The starting design was a 125-residue nanobody, modelled against the J domain of the co-chaperone DjlA from Aliivibrio fischeri.

Target sequence: DAYNLLGISEDADPKTIKRAHRKLMNEHHPDKLVAKGLPPEMMNMAKEKAQEIQAAYDLIKKEKGIK

Starting nanobody: QVQLQESGGGTVQPGGSLKLSCSAAPEPGWKVVIMGWFRQAPGQEREFVAGIFMKFPTTYYADSVKGRFTISRDNAMNAVYLQMNSVKAEDTAVYYCAAVYIDTSSPSGRSYNYWGQGTQVTVSS

Predicted complex (target, then binder):
Amino acid sequence: DAYNLLGISEDADPKTIKRAHRKLMNEHHPDKLVAKGLPPEMMNMAKEKAQEIQAAYDLIKKEKGIK
Amino acid sequence: QVQLQESGGGTVQPGGSLKLSCSAAPEPGWKVVIMGWFRQAPGQEREFVAGIFMKFPTTYYADSVKGRFTISRDNAMNAVYLQMNSVKAEDTAVYYCAAVYIDTSSPSGRSYNYWGQGTQVTVSS
């Protein structure tokens, strides 16, 4: 589920949720993974994962009423 | 710099199995994000075989190997494995480990992609 994807408890406070999202995006965003010679397949993996991370965060924000 | 050490290549009969290993030794402050396997047969371009995120259980496979090959990892060892089952003649190739690293000590977060030296897999009767 979305909380497991972000690596946080369902009881996490908004600050923890935002921090987890920021950390994961900094590590997995295609813009951060633009390496010289990165194979297209690995770039596509990164893009797909970043979309999943963002979607999980958006869902948690909606569920928790976070702006 | 980071070194990738591949092993496990060899000759295997059609329908047989073989397990490849690759380990990474990142420098302090670097984190391996994605590891994977590519292969190159004589006269062909290098093609993707399988990939895995080190932080997530998510795996990816080329259509040609789905159901026959399994990628797995050991985060404590910074290692990735490729279990090759039901091998076919078309699986004959040099298999390369690849890893994407990110510098976690810098706000700009540079990344690099490194290749191993390759290990030969030969499927032969």

Numbering runs sequentially along each chain, without an antibody scheme. The nanobody's CDR2 loop lay against the target's helices, with Phe56 among target Leu5, Leu24, His28, Lys49 and Ile53. CDR1 reached target Glu27, His28, Met42 and Met45, while CDR3 followed the target loop from Leu33 to Pro39, helped by aromatic framework residues.

All structures and outcomes here are model predictions, plausible but untested by experiment. In each trial, a script made swaps in the best design so far, called the baseline.

## Trial 1: Position 34

Swapping isoleucine 34 to tyrosine in CDR1 was predicted to impair binding. Ile34 had rested against target Met42 and Met45, whereas the variant could not be placed reliably on the target. The ring may have been too bulky, and isoleucine stayed.

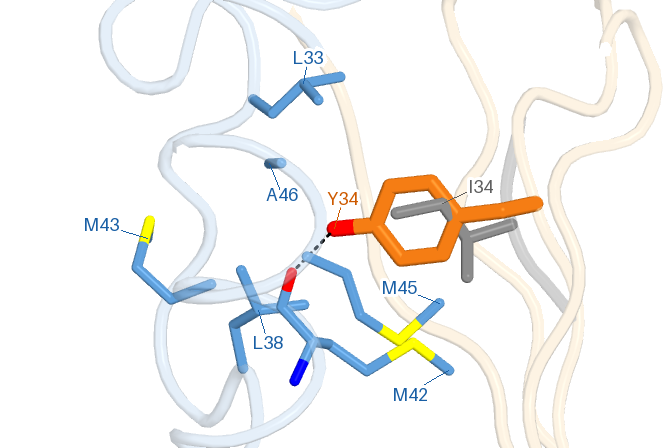
Isoleucine 34 (gray) to tyrosine (orange), with target residues including Met42, Met45 and Ala46 in blue. Each close-up shows one of several predicted models, with close polar atoms joined by dashes; the text goes by what most predictions agree on, which may be fewer bonds.

## Trial 2: Positions 53 and 100

With phenylalanine 53 to isoleucine in CDR2 and valine 100 to leucine in CDR3, predicted affinity rose. The binder's Ile53 kept target Met45 and Lys49 but gave up His28. The longer Leu100 held target Leu38 and added Leu33, while binder Ile34 gained target Ala46. Better hydrophobic fit is plausible, though neither swap can be credited alone. Both entered the baseline.

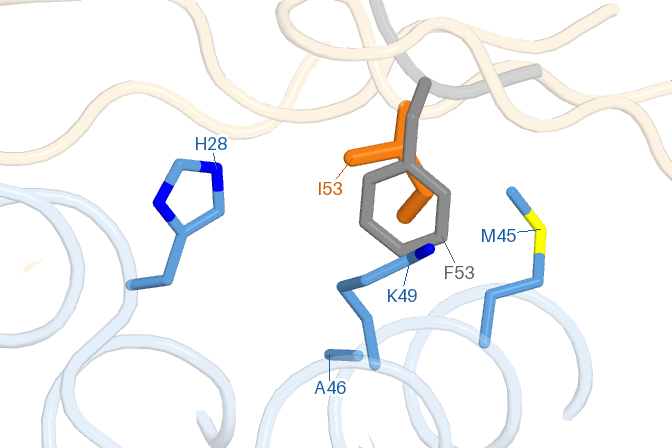
Phenylalanine 53 to isoleucine, beside target His28, Met45, Ala46 and Lys49.

## Trial 3: Position 113

The modelled interface improved on changing asparagine 113 to phenylalanine in CDR3. In the baseline, asparagine had touched only target Leu38, but the ring spread across Gly37, Leu38, Pro39 and Met42. This largely nonpolar patch probably suited phenylalanine better than a polar amide, and the swap was kept.

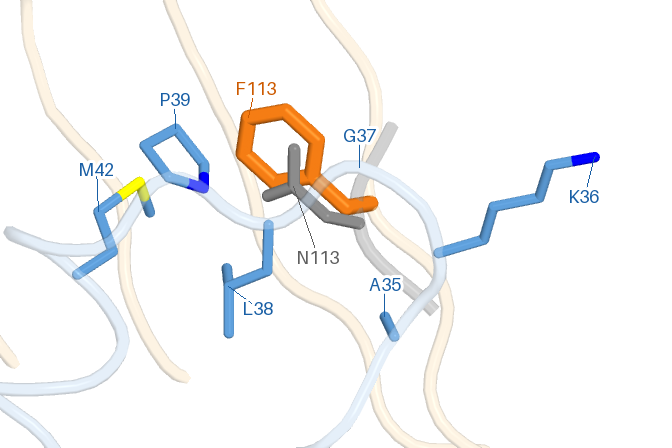
Asparagine 113 to phenylalanine, with target Gly37, Leu38, Pro39 and Met42.

## Trial 4: Positions 60 and 113

Combining tyrosine 60 to phenylalanine in CDR2 with phenylalanine 113 to alanine made predicted binding weaker. Phe60 retained target Met45 and added Glu48, but Ala113 reached only target Leu38. Uncovering the rest of that patch was the likelier cause, although the swaps were not separated. Neither was kept.

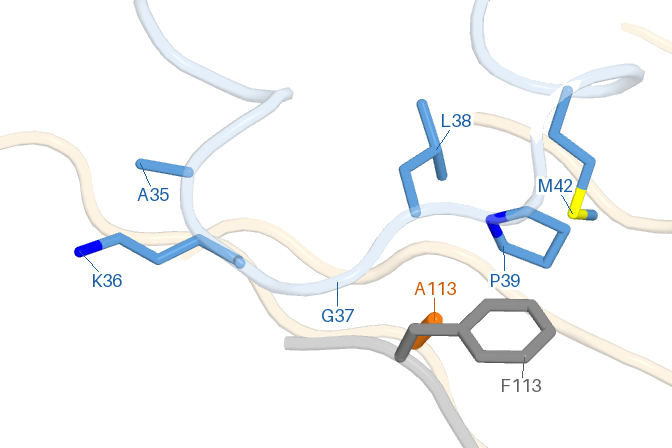
Phenylalanine 113 to alanine, with target Gly37, Leu38, Pro39 and Met42.

## Trial 5: Position 113

Predicted affinity fell with phenylalanine 113 to tryptophan. The larger ring met the same target residues, and binder Val33 gained target His28, so the contacts do not explain the decline. Phenylalanine, which may simply have matched the surface's shape better, remained.

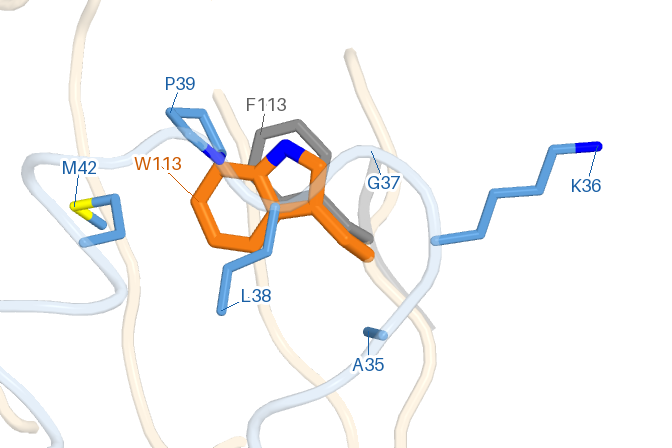
Phenylalanine 113 to tryptophan, with target Gly37, Leu38, Pro39 and Met42.

## Trial 6: Positions 31 and 100

The modelled interface deteriorated with lysine 31 to asparagine in CDR1 and leucine 100 to histidine. Lys31 had formed a salt bridge with target Glu27, which asparagine hardly reached. His100 still met target Leu33 and Leu38, but set a polar ring against hydrophobic side chains. Either change could have been costly, and both were dropped.

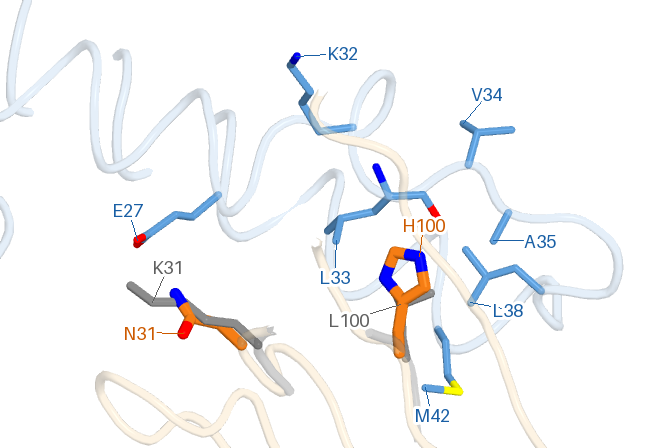
Leucine 100 to histidine and lysine 31 to asparagine, with target Glu27, Leu33 and Leu38.

## Trial 7: Position 102

Changing isoleucine 102 to lysine in CDR3 was predicted to improve binding. Isoleucine had touched target Glu27, while lysine extended along Asn26, Glu27 and Leu33. Its reach, and perhaps its positive charge near the glutamate, apparently outweighed losses elsewhere, including binder Ser111's hydrogen bond to the backbone of target Val34. Lys102 joined the baseline.

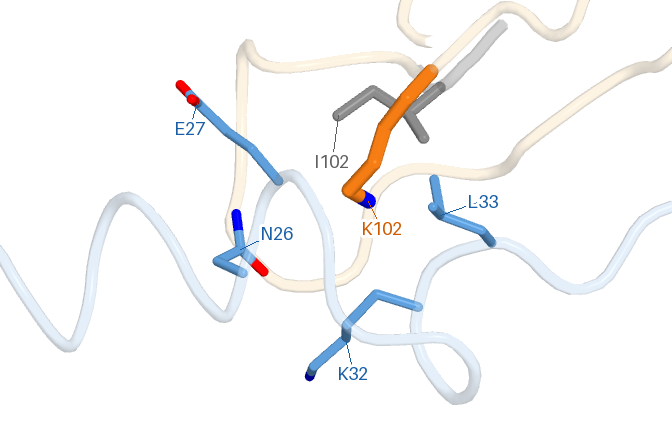
Isoleucine 102 to lysine, near target Asn26, Glu27, Lys32 and Leu33.

## Trial 8: Position 111

Predicted affinity was lower with serine 111 to lysine in CDR3. Both residues contacted target Leu33 and hydrogen-bonded to the backbone of target Lys32, but lysine also leaned against Lys32 itself. Bringing positive charges together may have cost more than the contact gained. The baseline was unchanged.

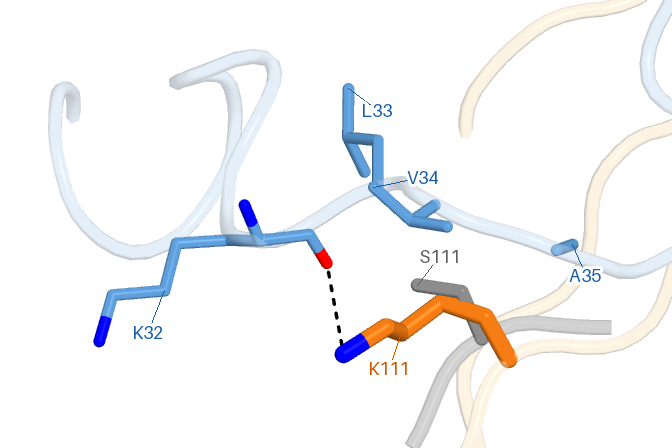
Serine 111 to lysine, alongside target Lys32, Leu33, Val34 and Ala35.

## Trial 9: Position 100

Swapping leucine 100 to tyrosine gave weaker predicted binding. Tyrosine kept target Leu38 but traded Leu33 for Val34. Binder Ser111 switched its hydrogen bonding from target Lys32 to Asp31, and binder Phe56 lost target Ile53. These scattered changes suggest that the large ring shifted the fit, and leucine stayed.

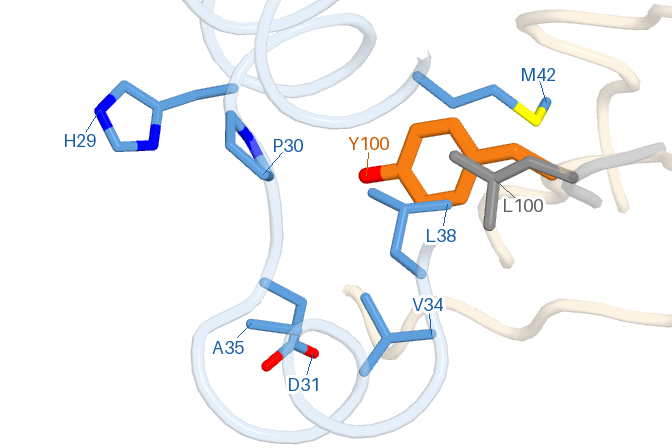
Leucine 100 to tyrosine, with target Asp31, Val34, Leu38 and Met42.

## Trial 10: Position 51

Predicted affinity fell sharply with glycine 51 to asparagine in CDR2. Glycine had only grazed target Met45, and the variant had no dependable binding arrangement to inspect. There may have been no room for a side chain, or the loop may have needed glycine's backbone freedom. The swap was discarded.

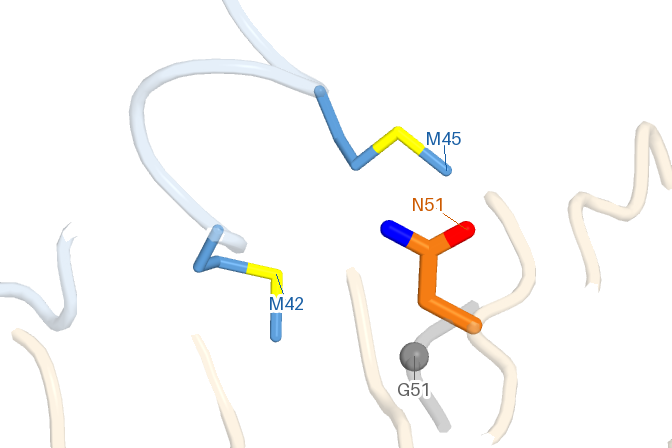
Glycine 51 to asparagine, near target Met42 and Met45.

## Trial 11: Positions 33 and 102

Together, valine 33 to isoleucine in CDR1 and lysine 102 to tyrosine were predicted to impair binding. The binder's Ile33 touched target Leu33, as valine had. Tyr102 kept target Leu33 and gained Lys32 but left Asn26 and Glu27. Removing a positive charge near Glu27 is a possible, unisolated cause. Neither swap went forward.

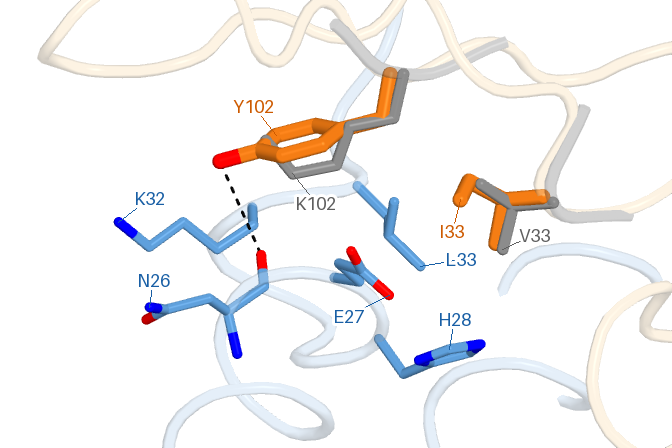
Lysine 102 to tyrosine and valine 33 to isoleucine, with target Asn26, Glu27, Lys32 and Leu33.

## Trial 12: Position 53

Changing the binder's isoleucine 53 to threonine made predicted binding much weaker. Threonine held target Lys49 but lost Met45, while neighbouring Lys55 and Phe56 lost target His28 and Leu5, respectively. A smaller, polar residue probably left the hydrophobic packing of CDR2 poorly supported. Isoleucine was retained.

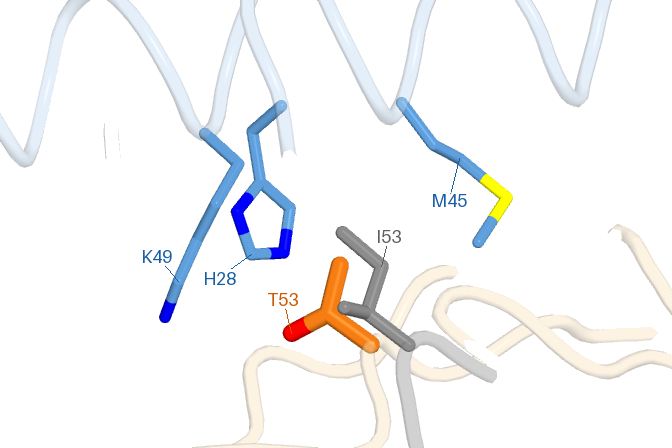
Binder isoleucine 53 to threonine, beside target His28, Met45 and Lys49.

## Trial 13: Position 55

Predicted affinity was essentially unchanged by lysine 55 to aspartate in CDR2. Aspartate kept target His28, lost Leu24 and sat near the similarly charged Glu27. New contacts from binder Lys31, Val33 and Ile34 may have offset those drawbacks. The baseline kept lysine.

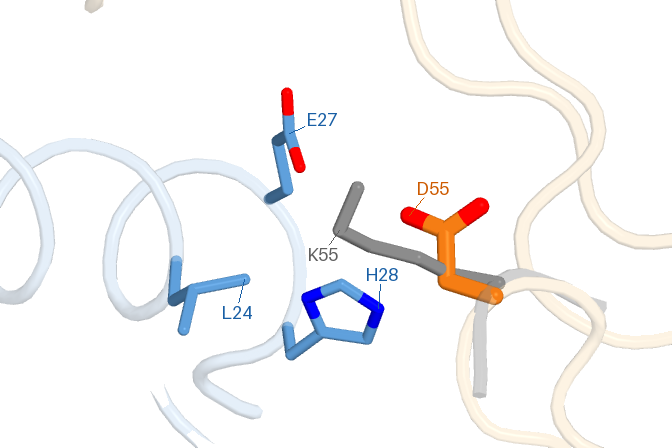
Lysine 55 to aspartate, near target Leu24, Glu27 and His28.

## Trial 14: Position 56

The modelled interface deteriorated greatly with phenylalanine 56 to proline in CDR2. The aromatic ring had nestled among target Leu5, His28, Lys49 and Ile53, of which proline reached only Lys49. Binder Lys55 also lost target Leu24 and His28. Proline probably left a hollow unfilled and may have distorted the loop, and Phe56 stayed.

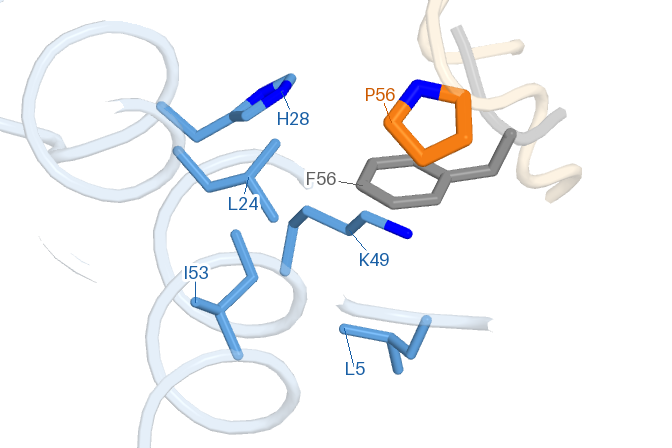
Phenylalanine 56 to proline, among target Leu5, Leu24, His28, Lys49 and Ile53.

## Trial 15: Positions 106 and 111

Pairing serine 106 to threonine with serine 111 to aspartate, both in CDR3, lowered predicted affinity. Position 106 made no lasting contact either way. Asp111 exchanged the hydrogen bond to target Lys32 for bonds to the backbone of Val34 and Ala35. The added contacts do not explain the decline, though partly burying a charge can be costly. Both swaps were set aside.

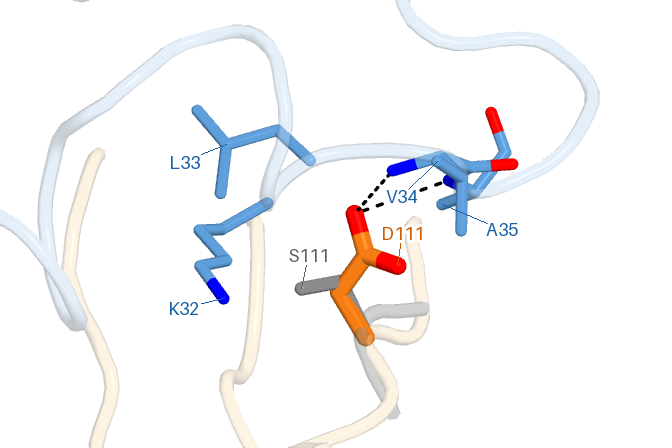
Serine 111 to aspartate, alongside target Lys32, Leu33, Val34 and Ala35.

## Trial 16: Position 60

Swapping tyrosine 60 to asparagine left predicted binding about level. Both side chains touched target Met45, suggesting that this contact did not require an aromatic ring. Tyrosine remained in the baseline.

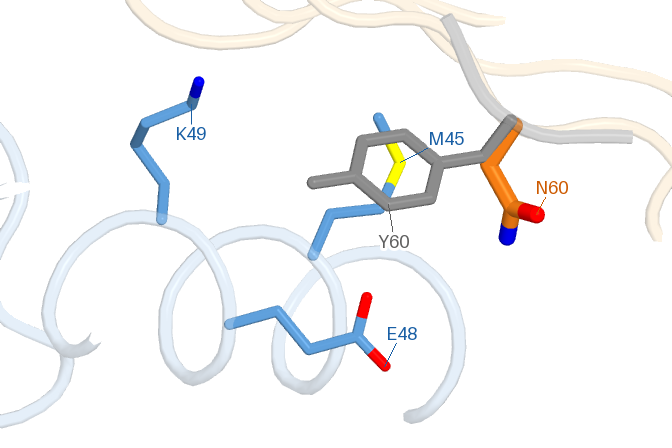
Tyrosine 60 to asparagine, with target Met45, Glu48 and Lys49.

## Trial 17: Positions 101 and 111

With tyrosine 101 to leucine and serine 111 to alanine, both in CDR3, predicted binding was stronger. Neither residue at 101 engaged the target consistently, and Ala111 kept target Leu33 while losing the hydrogen bond to Lys32. The contacts offer no clear reason for the gain, which could have come from either swap. Both were kept.

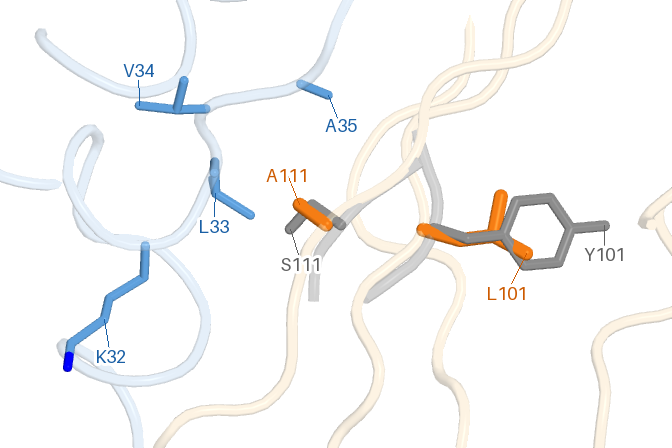
Serine 111 to alanine and tyrosine 101 to leucine, with target Lys32, Leu33, Val34 and Ala35.

## What this target wants from a binder

The best design came from trial 17 and carried Ile53, Leu100, Leu101, Lys102, Ala111 and Phe113. Its interface was confidently modelled, and its predicted affinity was far higher than the starting design's.

Final nanobody: QVQLQESGGGTVQPGGSLKLSCSAAPEPGWKVVIMGWFRQAPGQEREFVAGIIMKFPTTYYADSVKGRFTISRDNAMNAVYLQMNSVKAEDTAVYYCAALLKDTSSPSGRAYFYWGQGTQVTVSS

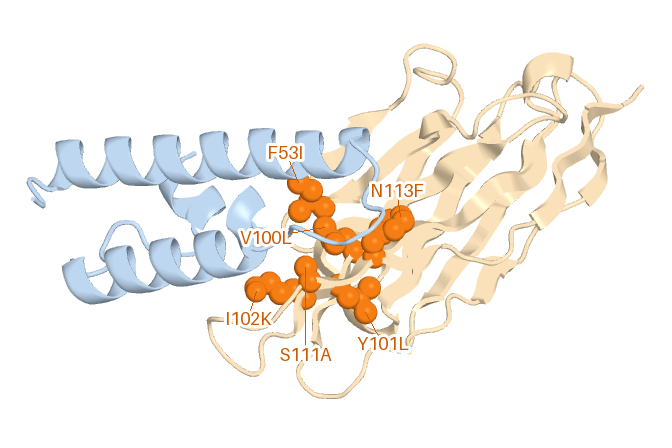
The final complex, with the target pale blue, the binder pale orange and side chains that differ from the start as orange spheres.

The predictions favored hydrophobic side chains sized to fit. On the helices, binder Phe56 filled the site around target Leu5, His28, Lys49 and Ile53, while the binder's own Ile53 covered target Met45 and Lys49. Binder Ile34 sat against target Met42 and Met45, and Thr58 hydrogen-bonded to target Lys49, though that threonine was never varied.

Along the target's loop, the predictions favored phenylalanine at binder position 113, over target Gly37, Leu38 and Pro39, and leucine at 100, against target Leu33 and Leu38. Nearby, they favored lysine at 102 and a small, uncharged residue at 111. Binder Lys31's salt bridge to target Glu27 may also be worth preserving, whereas binder positions 55 and 60 each tolerated a very different residue.

The predictions argued most strongly against asparagine in place of binder Gly51, threonine at 53 and proline at 56. They also disfavored tyrosine at 34 or 100, tryptophan at 113 and, probably, a charge at 111. Extra bulk and extra hydrogen bonds did not reliably raise predicted affinity, and a close fit to the target's nonpolar patches seemed to matter more.